Interviewer: The site features a phenylalanine on a strand of our target, a KTSC domain-containing protein from Alphaproteobacteria. The binder is a nanobody, numbered straight along its chain.

The target: MVWLDSEAIARAEYDGEDATLFIWFRGNERPYAYYAVPEEIFHALCEAESKGRFVQEHIIDRYQYAPP

The starting binder: QVQLVESGGGLVQAGGSLRLSCAASGNLNGPNTMGWYRQTPGSQRELVATILVFFGDFAGNTNYVDSVKGRFTISGDNAKNTVYLQMSSLKPEDTAVYYCNLDQLDLATDEEYDYWGQGTQVTVSS

Predicted complex (target, then binder):
Amino acid sequence: MVWLDSEAIARAEYDGEDATLFIWFRGNERPYAYYAVPEEIFHALCEAESKGRFVQEHIIDRYQYAPP
Amino acid sequence: QVQLVESGGGLVQAGGSLRLSCAASGNLNGPNTMGWYRQTPGSQRELVATILVFFGDFAGNTNYVDSVKGRFTISGDNAKNTVYLQMSSLKPEDTAVYYCNLDQLDLATDEEYDYWGQGTQVTVSS
């Protein structure tokens, strides 16, 4: 999913086989990878009114991750 | 809201080494890029090196201007909230004021903020 340039979260993708959520922050060409993320979290992110607040409240410090 | 304090500058002979430090205080919210820039009188500020920082975690993704590759190393210390620039094989053309920078993306507001230190002088004599 690609969102508006004015949003802090530019893009998110989910790999169901590995339960991995990829998040592109604005200004970064490569994503952060978040591991062991339930697919319903990805769908909730896509529906959130504020993608940035959702990430801060529901993803940051909740899942292990790899930087770009 | 974030304050950056540089240290470690000084006078050194060509071929020498210096280590610059930039201590960040305040709240390192969000995905950030920290880095070092340098400036000589009459010129624009030049990027030297950057490192990605994620909520105070120095991730190790780094980038360097070509003129310093192999001579300078940027790194960070999570416990001290500090970024370093290790400078080796210094040349007179490295003489400049070195500034620490933080470009912070606020996830809650979608706004970006730039923070700069006051600068530290590096003088390399021949």

How do they meet?

Designer: Every structure and outcome here is computed, not measured. The target's F25 touches the binder's P31 in CDR1, F54 in CDR2 and L107 in CDR3. CDR2 also reaches the target's I60 and Y65, and CDR3 its E7, A8 and R53.

Interviewer: True or false: changing the binder with P31L, V53A and F54L costs it some binding.

Designer: False; it is predicted to gain, and this mutant becomes the current lead. L31 keeps the target's F25 and adds R26. L54 keeps the target's F25, Y32 and I60 but loses Y65, while binder position 53 makes no steady contact either way. The pose shifts, taking the binder's L52 from the target's P68 to G27. Flexible leucines may fit this oily patch better, but no change can be credited alone.

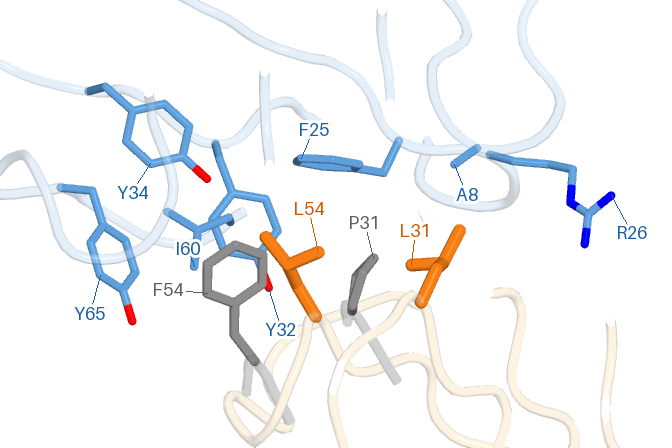
F54L and P31L by the target's F25, R26 and Y32, with old side chains gray, new ones orange and target residues blue. Here and below, any dashes link polar atoms that lie close in one sampled model; the discussion ignores those that don't recur across predictions.

Interviewer: Do L52R, D57T and L105I leave binding unchanged?

Designer: No, predicted binding goes down. R52 trades packing on the target's G27 and N28 for hydrogen bonds to N28 and the R26 backbone. T57 loses aspartate's hydrogen bond to the target's Y65, and I105 keeps A8 but loses E7. The binder's N61 also loses its bonds to the target's G27 and N28, so the new bonds may not repay the losses.

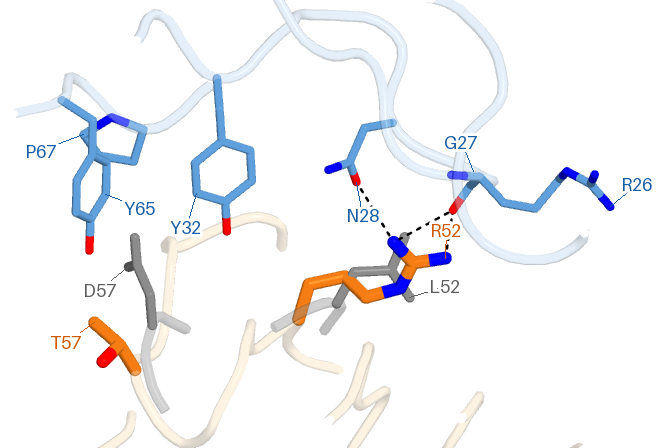
L52R and D57T near the target's R26, N28 and Y65.

Interviewer: With L54F, D57T and A59L, is binding tighter or looser than the current lead's?

Designer: Far looser, as modelled, with no reliable pose. The changes disturb CDR2's contacts with the target's F25, Y65 and P67. The starting binder docks with phenylalanine at 54, so that ring alone is not an obvious explanation.

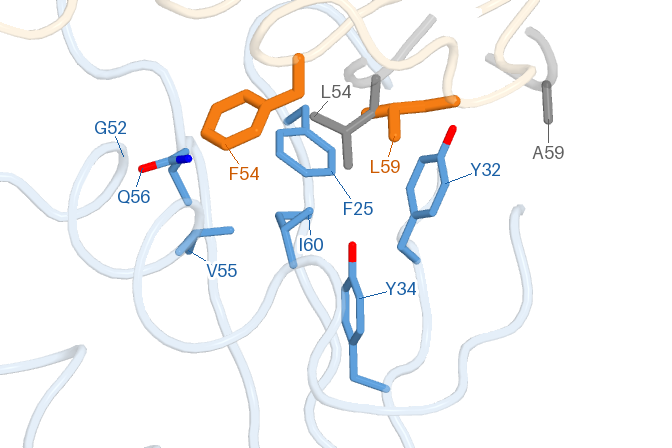
L54F and A59L, with the target's F25, Y32 and I60.

Interviewer: Do L54G, L105V and L107T make the association less stable?

Designer: Yes, much less in the prediction, and the docking is uncertain. Glycine removes the side chain lying on the target's F25, Y32 and I60. Valine shortens the reach toward its E7 and A8, and threonine brings a hydroxyl to its A8, G52 and V55. Lost hydrophobic packing is a plausible cause.

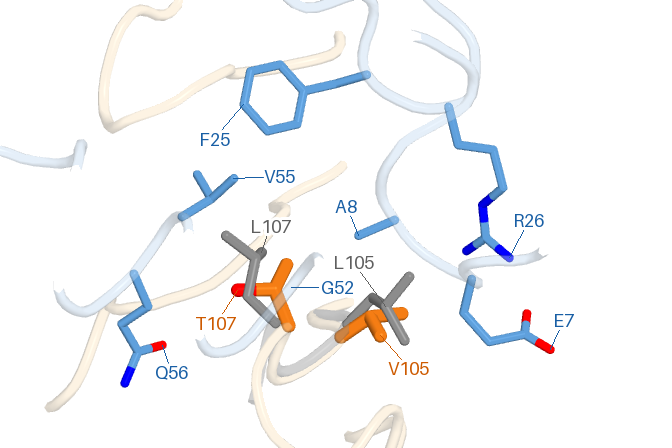
L107T and L105V, laid onto the earlier pose, by the target's E7, A8 and V55.

Interviewer: What do L52K, L54F and D110E do to binding?

Designer: Negative, and strongly so in the model. Yet K52 hydrogen-bonds to the target's N28 and G27 backbone, and E110 to its S6 and the E7 and A8 backbone. F54 swaps the target's I60 for N28, and contacts with its R26, Q56 and P67 disappear elsewhere. Extra hydrogen bonds apparently cannot replace that packing.

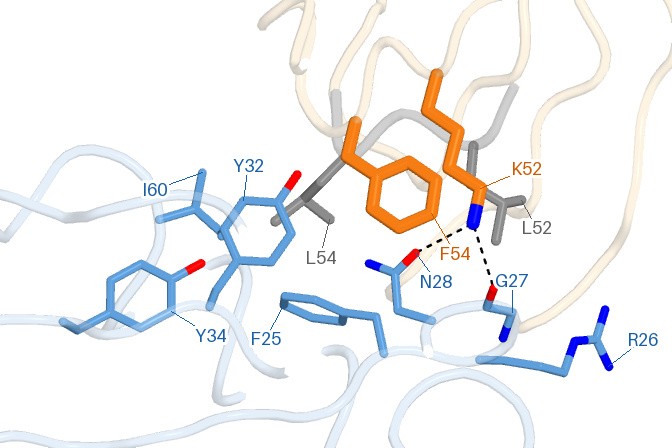
L54F and L52K among the target's F25, G27, N28 and I60.

Interviewer: Statement: F55V, L107V and A108D impair recognition of the target. True?

Designer: True; predicted recognition suffers badly, and no pose is convincing. In the current lead, F55 rests on the target's Q56 and I60, and L107 on its A8, G52 and V55. Valines may fall short of both. Aspartate at 108 could pair with the target's R53, but brings no rescue here.

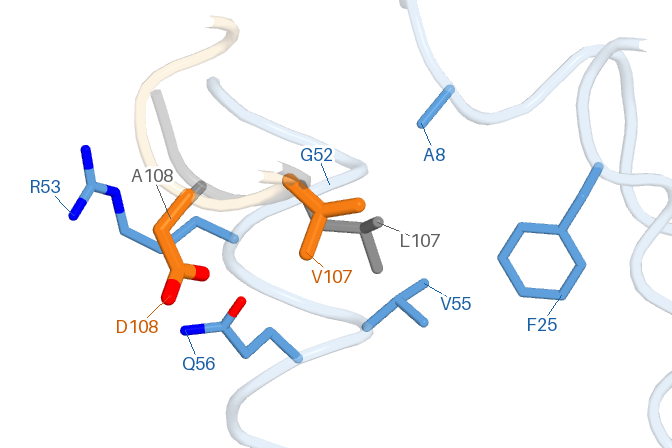
L107V and A108D, laid onto the earlier pose, near the target's G52, R53 and V55.

Interviewer: True or false: A59L, D106Q and A108N cost binding.

Designer: True, a large predicted loss, without a dependable pose. The binder's A59 sits against the target's P67, and A108 against R53, which it also bonds through its backbone. D106 only grazes the target's Q56. Larger side chains may crowd the alanines' places.

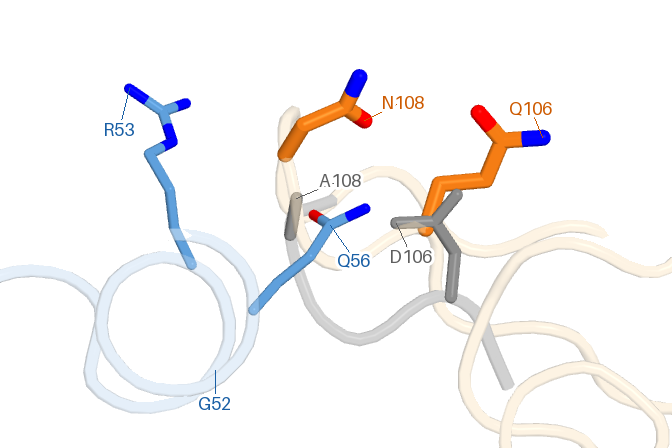
A108N and D106Q beside the target's G52, R53 and Q56.

Interviewer: Do L52N, D57K and Q104L leave binding unchanged?

Designer: No, predicted binding goes up, and this mutant is now the current lead. N52 replaces leucine's packing with a hydrogen bond to the target's N28, which the binder's N61 now bonds too, in place of its earlier backbone-mediated bonds. Short amides seem suited to this polar loop. K57 gives up the bond to the target's Y65, A59 eases off its P67, and position 104 has no steady contact before or after, so contacts explain the gain only partly.

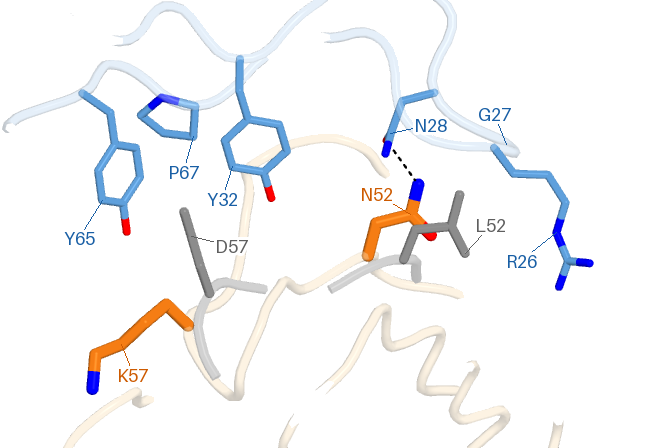
L52N and D57K near the target's N28, Y32 and Y65.

Interviewer: Tighter or looser with L31M, K57H and A108V?

Designer: Much looser, the prediction says, and the placement is unreliable. Methionine may fit the target's F25 and R26 less neatly than leucine, and branched valine may crowd its R53. K57 only brushes the target's Y32 and Y65, leaving little contact to lose.

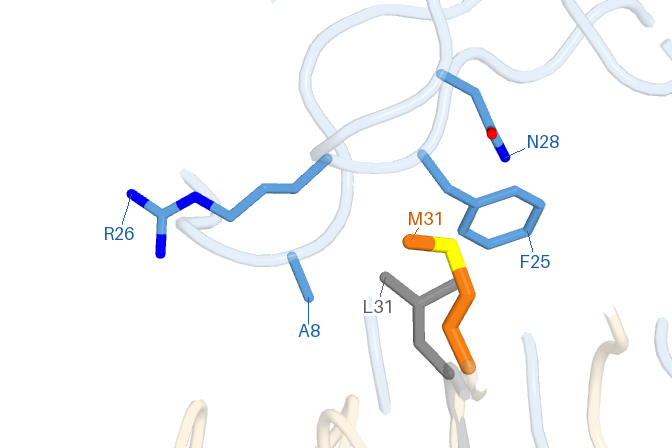
L31M by the target's F25 and R26.

Interviewer: Do L54I, A59Y and L107V destabilize the association?

Designer: Yes, severely in the model, which finds no trustworthy pose. Isoleucine and valine stay oily but branch near the backbone, so shape may matter against the target's F25 and V55. Tyrosine also adds bulk where A59 skims the target's Y32, P67 and P68.

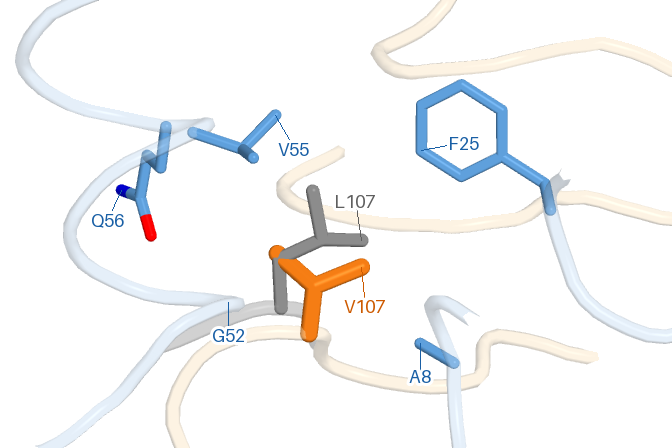
L107V near the target's A8, G52 and V55.

Interviewer: A verdict on A53V, L54R and L104R?

Designer: Negative, with a steep predicted drop and no clear docking. The binder's A53 and L104 hardly engage the target, so suspicion falls on R54, which brings a charge to the target's hydrophobic F25, Y32 and I60.

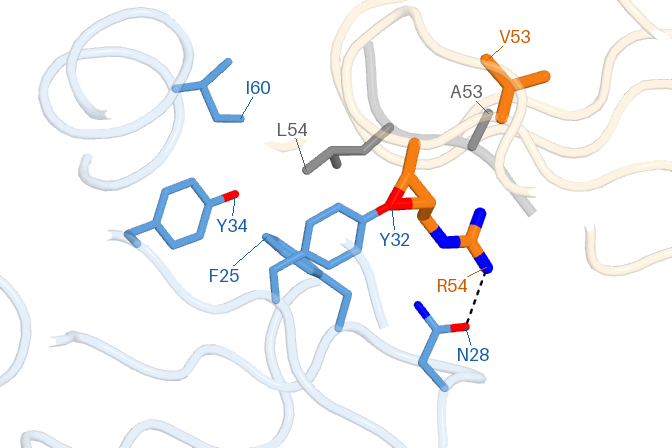
L54R and A53V, with the target's F25, Y32 and I60.

Interviewer: Statement: A53W, F55H and D103Q impair recognition. True?

Designer: True, predicted recognition is greatly impaired, and no pose is credible. Tryptophan is bulky where alanine just grazes the target's Y32, and histidine offers its I60 a more polar ring. Q103 removes a negative charge near the target's R26. Any of these could contribute.

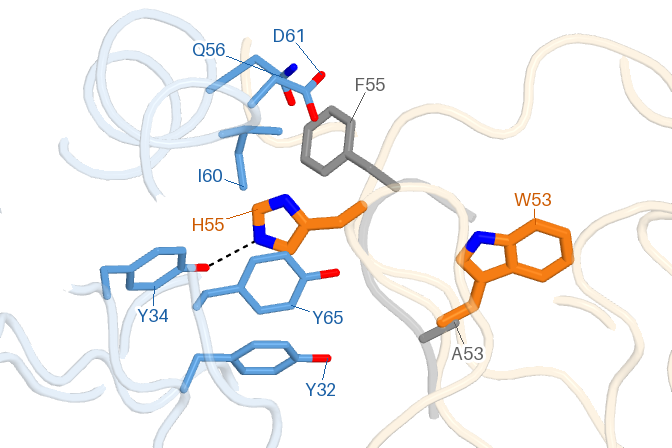
F55H and A53W near the target's Y32, Q56 and I60.

Interviewer: True or false: N52M, L54R and K57R cost binding.

Designer: True, the expected loss is large and the pose unresolved. Methionine cannot reproduce asparagine's bond to the target's N28, and arginine again replaces the leucine on its F25. The change at 57 keeps the charge at a marginal contact.

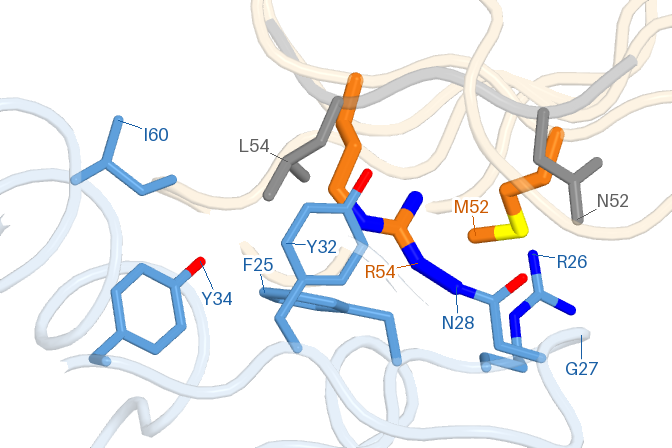
L54R and N52M by the target's F25, N28 and Y32.

Interviewer: Do F55L, L107Y and D110E leave binding unchanged?

Designer: No, computed binding falls sharply, with no secure pose. Leucine offers less surface to the target's Q56 and I60, tyrosine may be too large beside its G52 and V55, and glutamate extends a negative charge near its acidic E7.

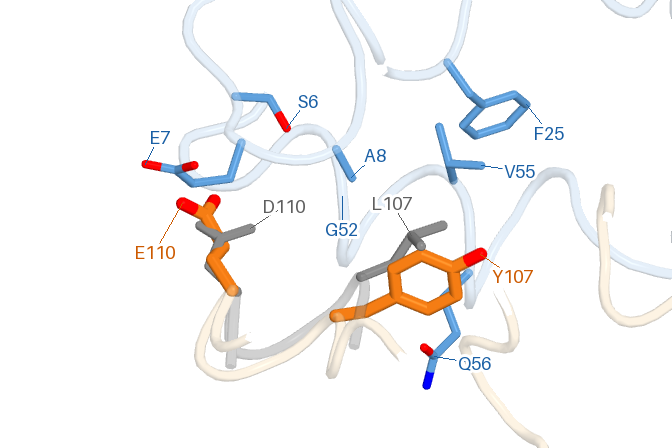
L107Y and D110E, laid onto the earlier pose, near the target's E7, G52 and V55.

Interviewer: Is the mutant with N52P, F55W and L105I tighter or looser?

Designer: Looser, as predicted, though it still docks. W55 retains the target's Q56 and I60. Proline cannot donate a hydrogen bond to the target's N28, and the binder's N61 loses its bond there too. I105 and L107 both slip from the target's A8. Those losses probably outweigh A59's regained contact with the target's P67.

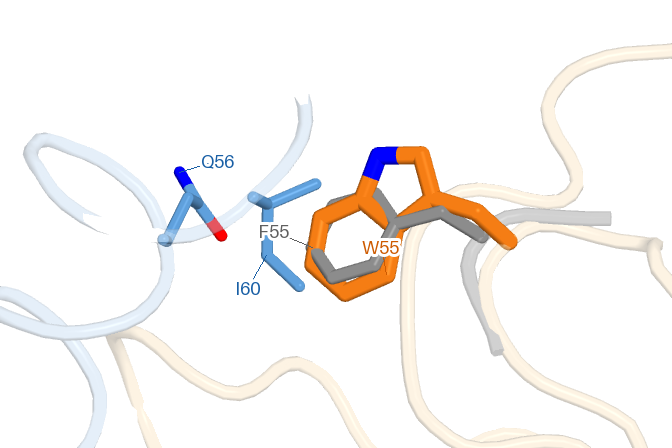
F55W against the target's Q56 and I60.

Interviewer: Do K57S, L105T and L107F make the association less stable?

Designer: Yes, far less by prediction, and the docking is doubtful. Threonine offers less hydrophobic surface to the target's E7 and A8, while a rigid ring may not fit between its A8, G52 and V55. Serine removes only a faint contact with its Y32 and Y65.

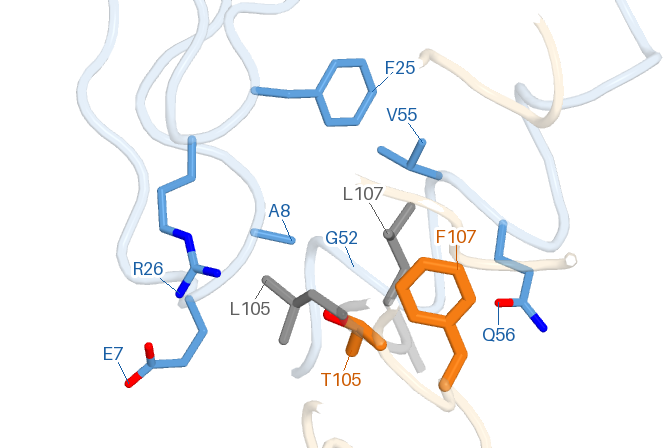
L107F and L105T, laid onto the earlier pose, by the target's A8, G52 and V55.

Interviewer: The effect of L54Y, L105N and L107S?

Designer: Negative; modelled binding drops heavily, and no pose is dependable. Tyrosine adds bulk and a hydroxyl by the target's F25 and I60, while asparagine and serine turn the packing around its A8 polar, probably weakening both patches.

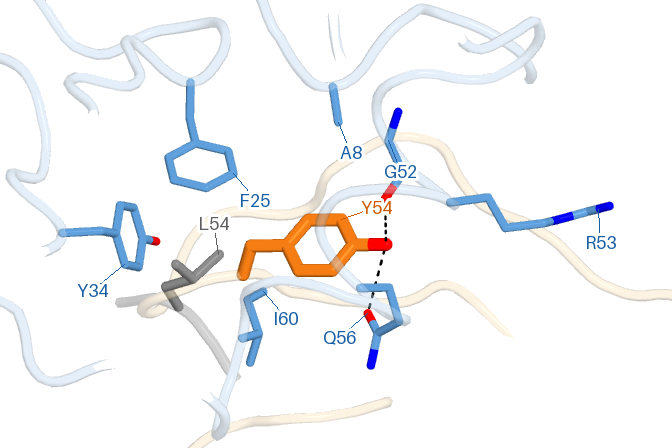
L54Y, with the target's F25, Y34 and I60.

Interviewer: Which design comes out best overall?

Designer: The one carrying P31L, V53A, F54L, L52N, D57K and Q104L. Its interface is confidently predicted, and its expected binding is far better than the start's.

Its sequence: QVQLVESGGGLVQAGGSLRLSCAASGNLNGLNTMGWYRQTPGSQRELVATINALFGKFAGNTNYVDSVKGRFTISGDNAKNTVYLQMSSLKPEDTAVYYCNLDLLDLATDEEYDYWGQGTQVTVSS

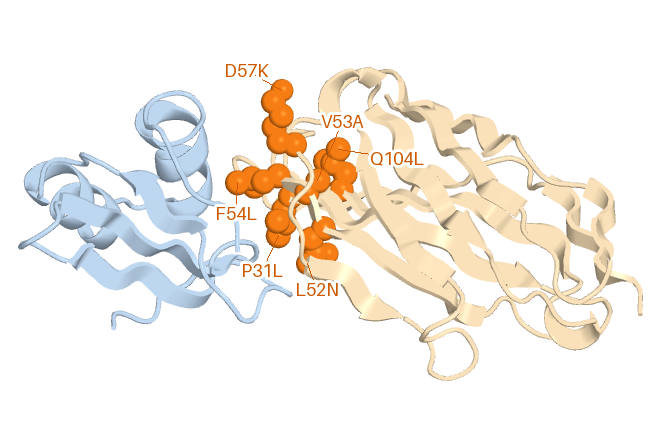
The final complex, with the target pale blue, the binder pale orange and side chains that differ from the start as orange spheres.

Interviewer: What does this target want from a binder?

Designer: The predictions favor hydrophobic side chains of fitting shape: leucines at 31 and 54 on the target's F25, phenylalanine at 55 on its Q56 and I60, and leucines at 105 and 107 around its A8, with 107 reaching the helix at G52 and V55. Around them, they favor asparagines at 52 and 61 for the target's N28, a small alanine at 108 against its R53, D110 beside its E7, and E112 forming a salt bridge with its R26.

Since the changes come in groups, the warnings are inferences. The predictions argue against charge at 54, smaller or aromatic replacements at 107, added bulk at 59 or 108, and giving up packing just to collect hydrogen bonds.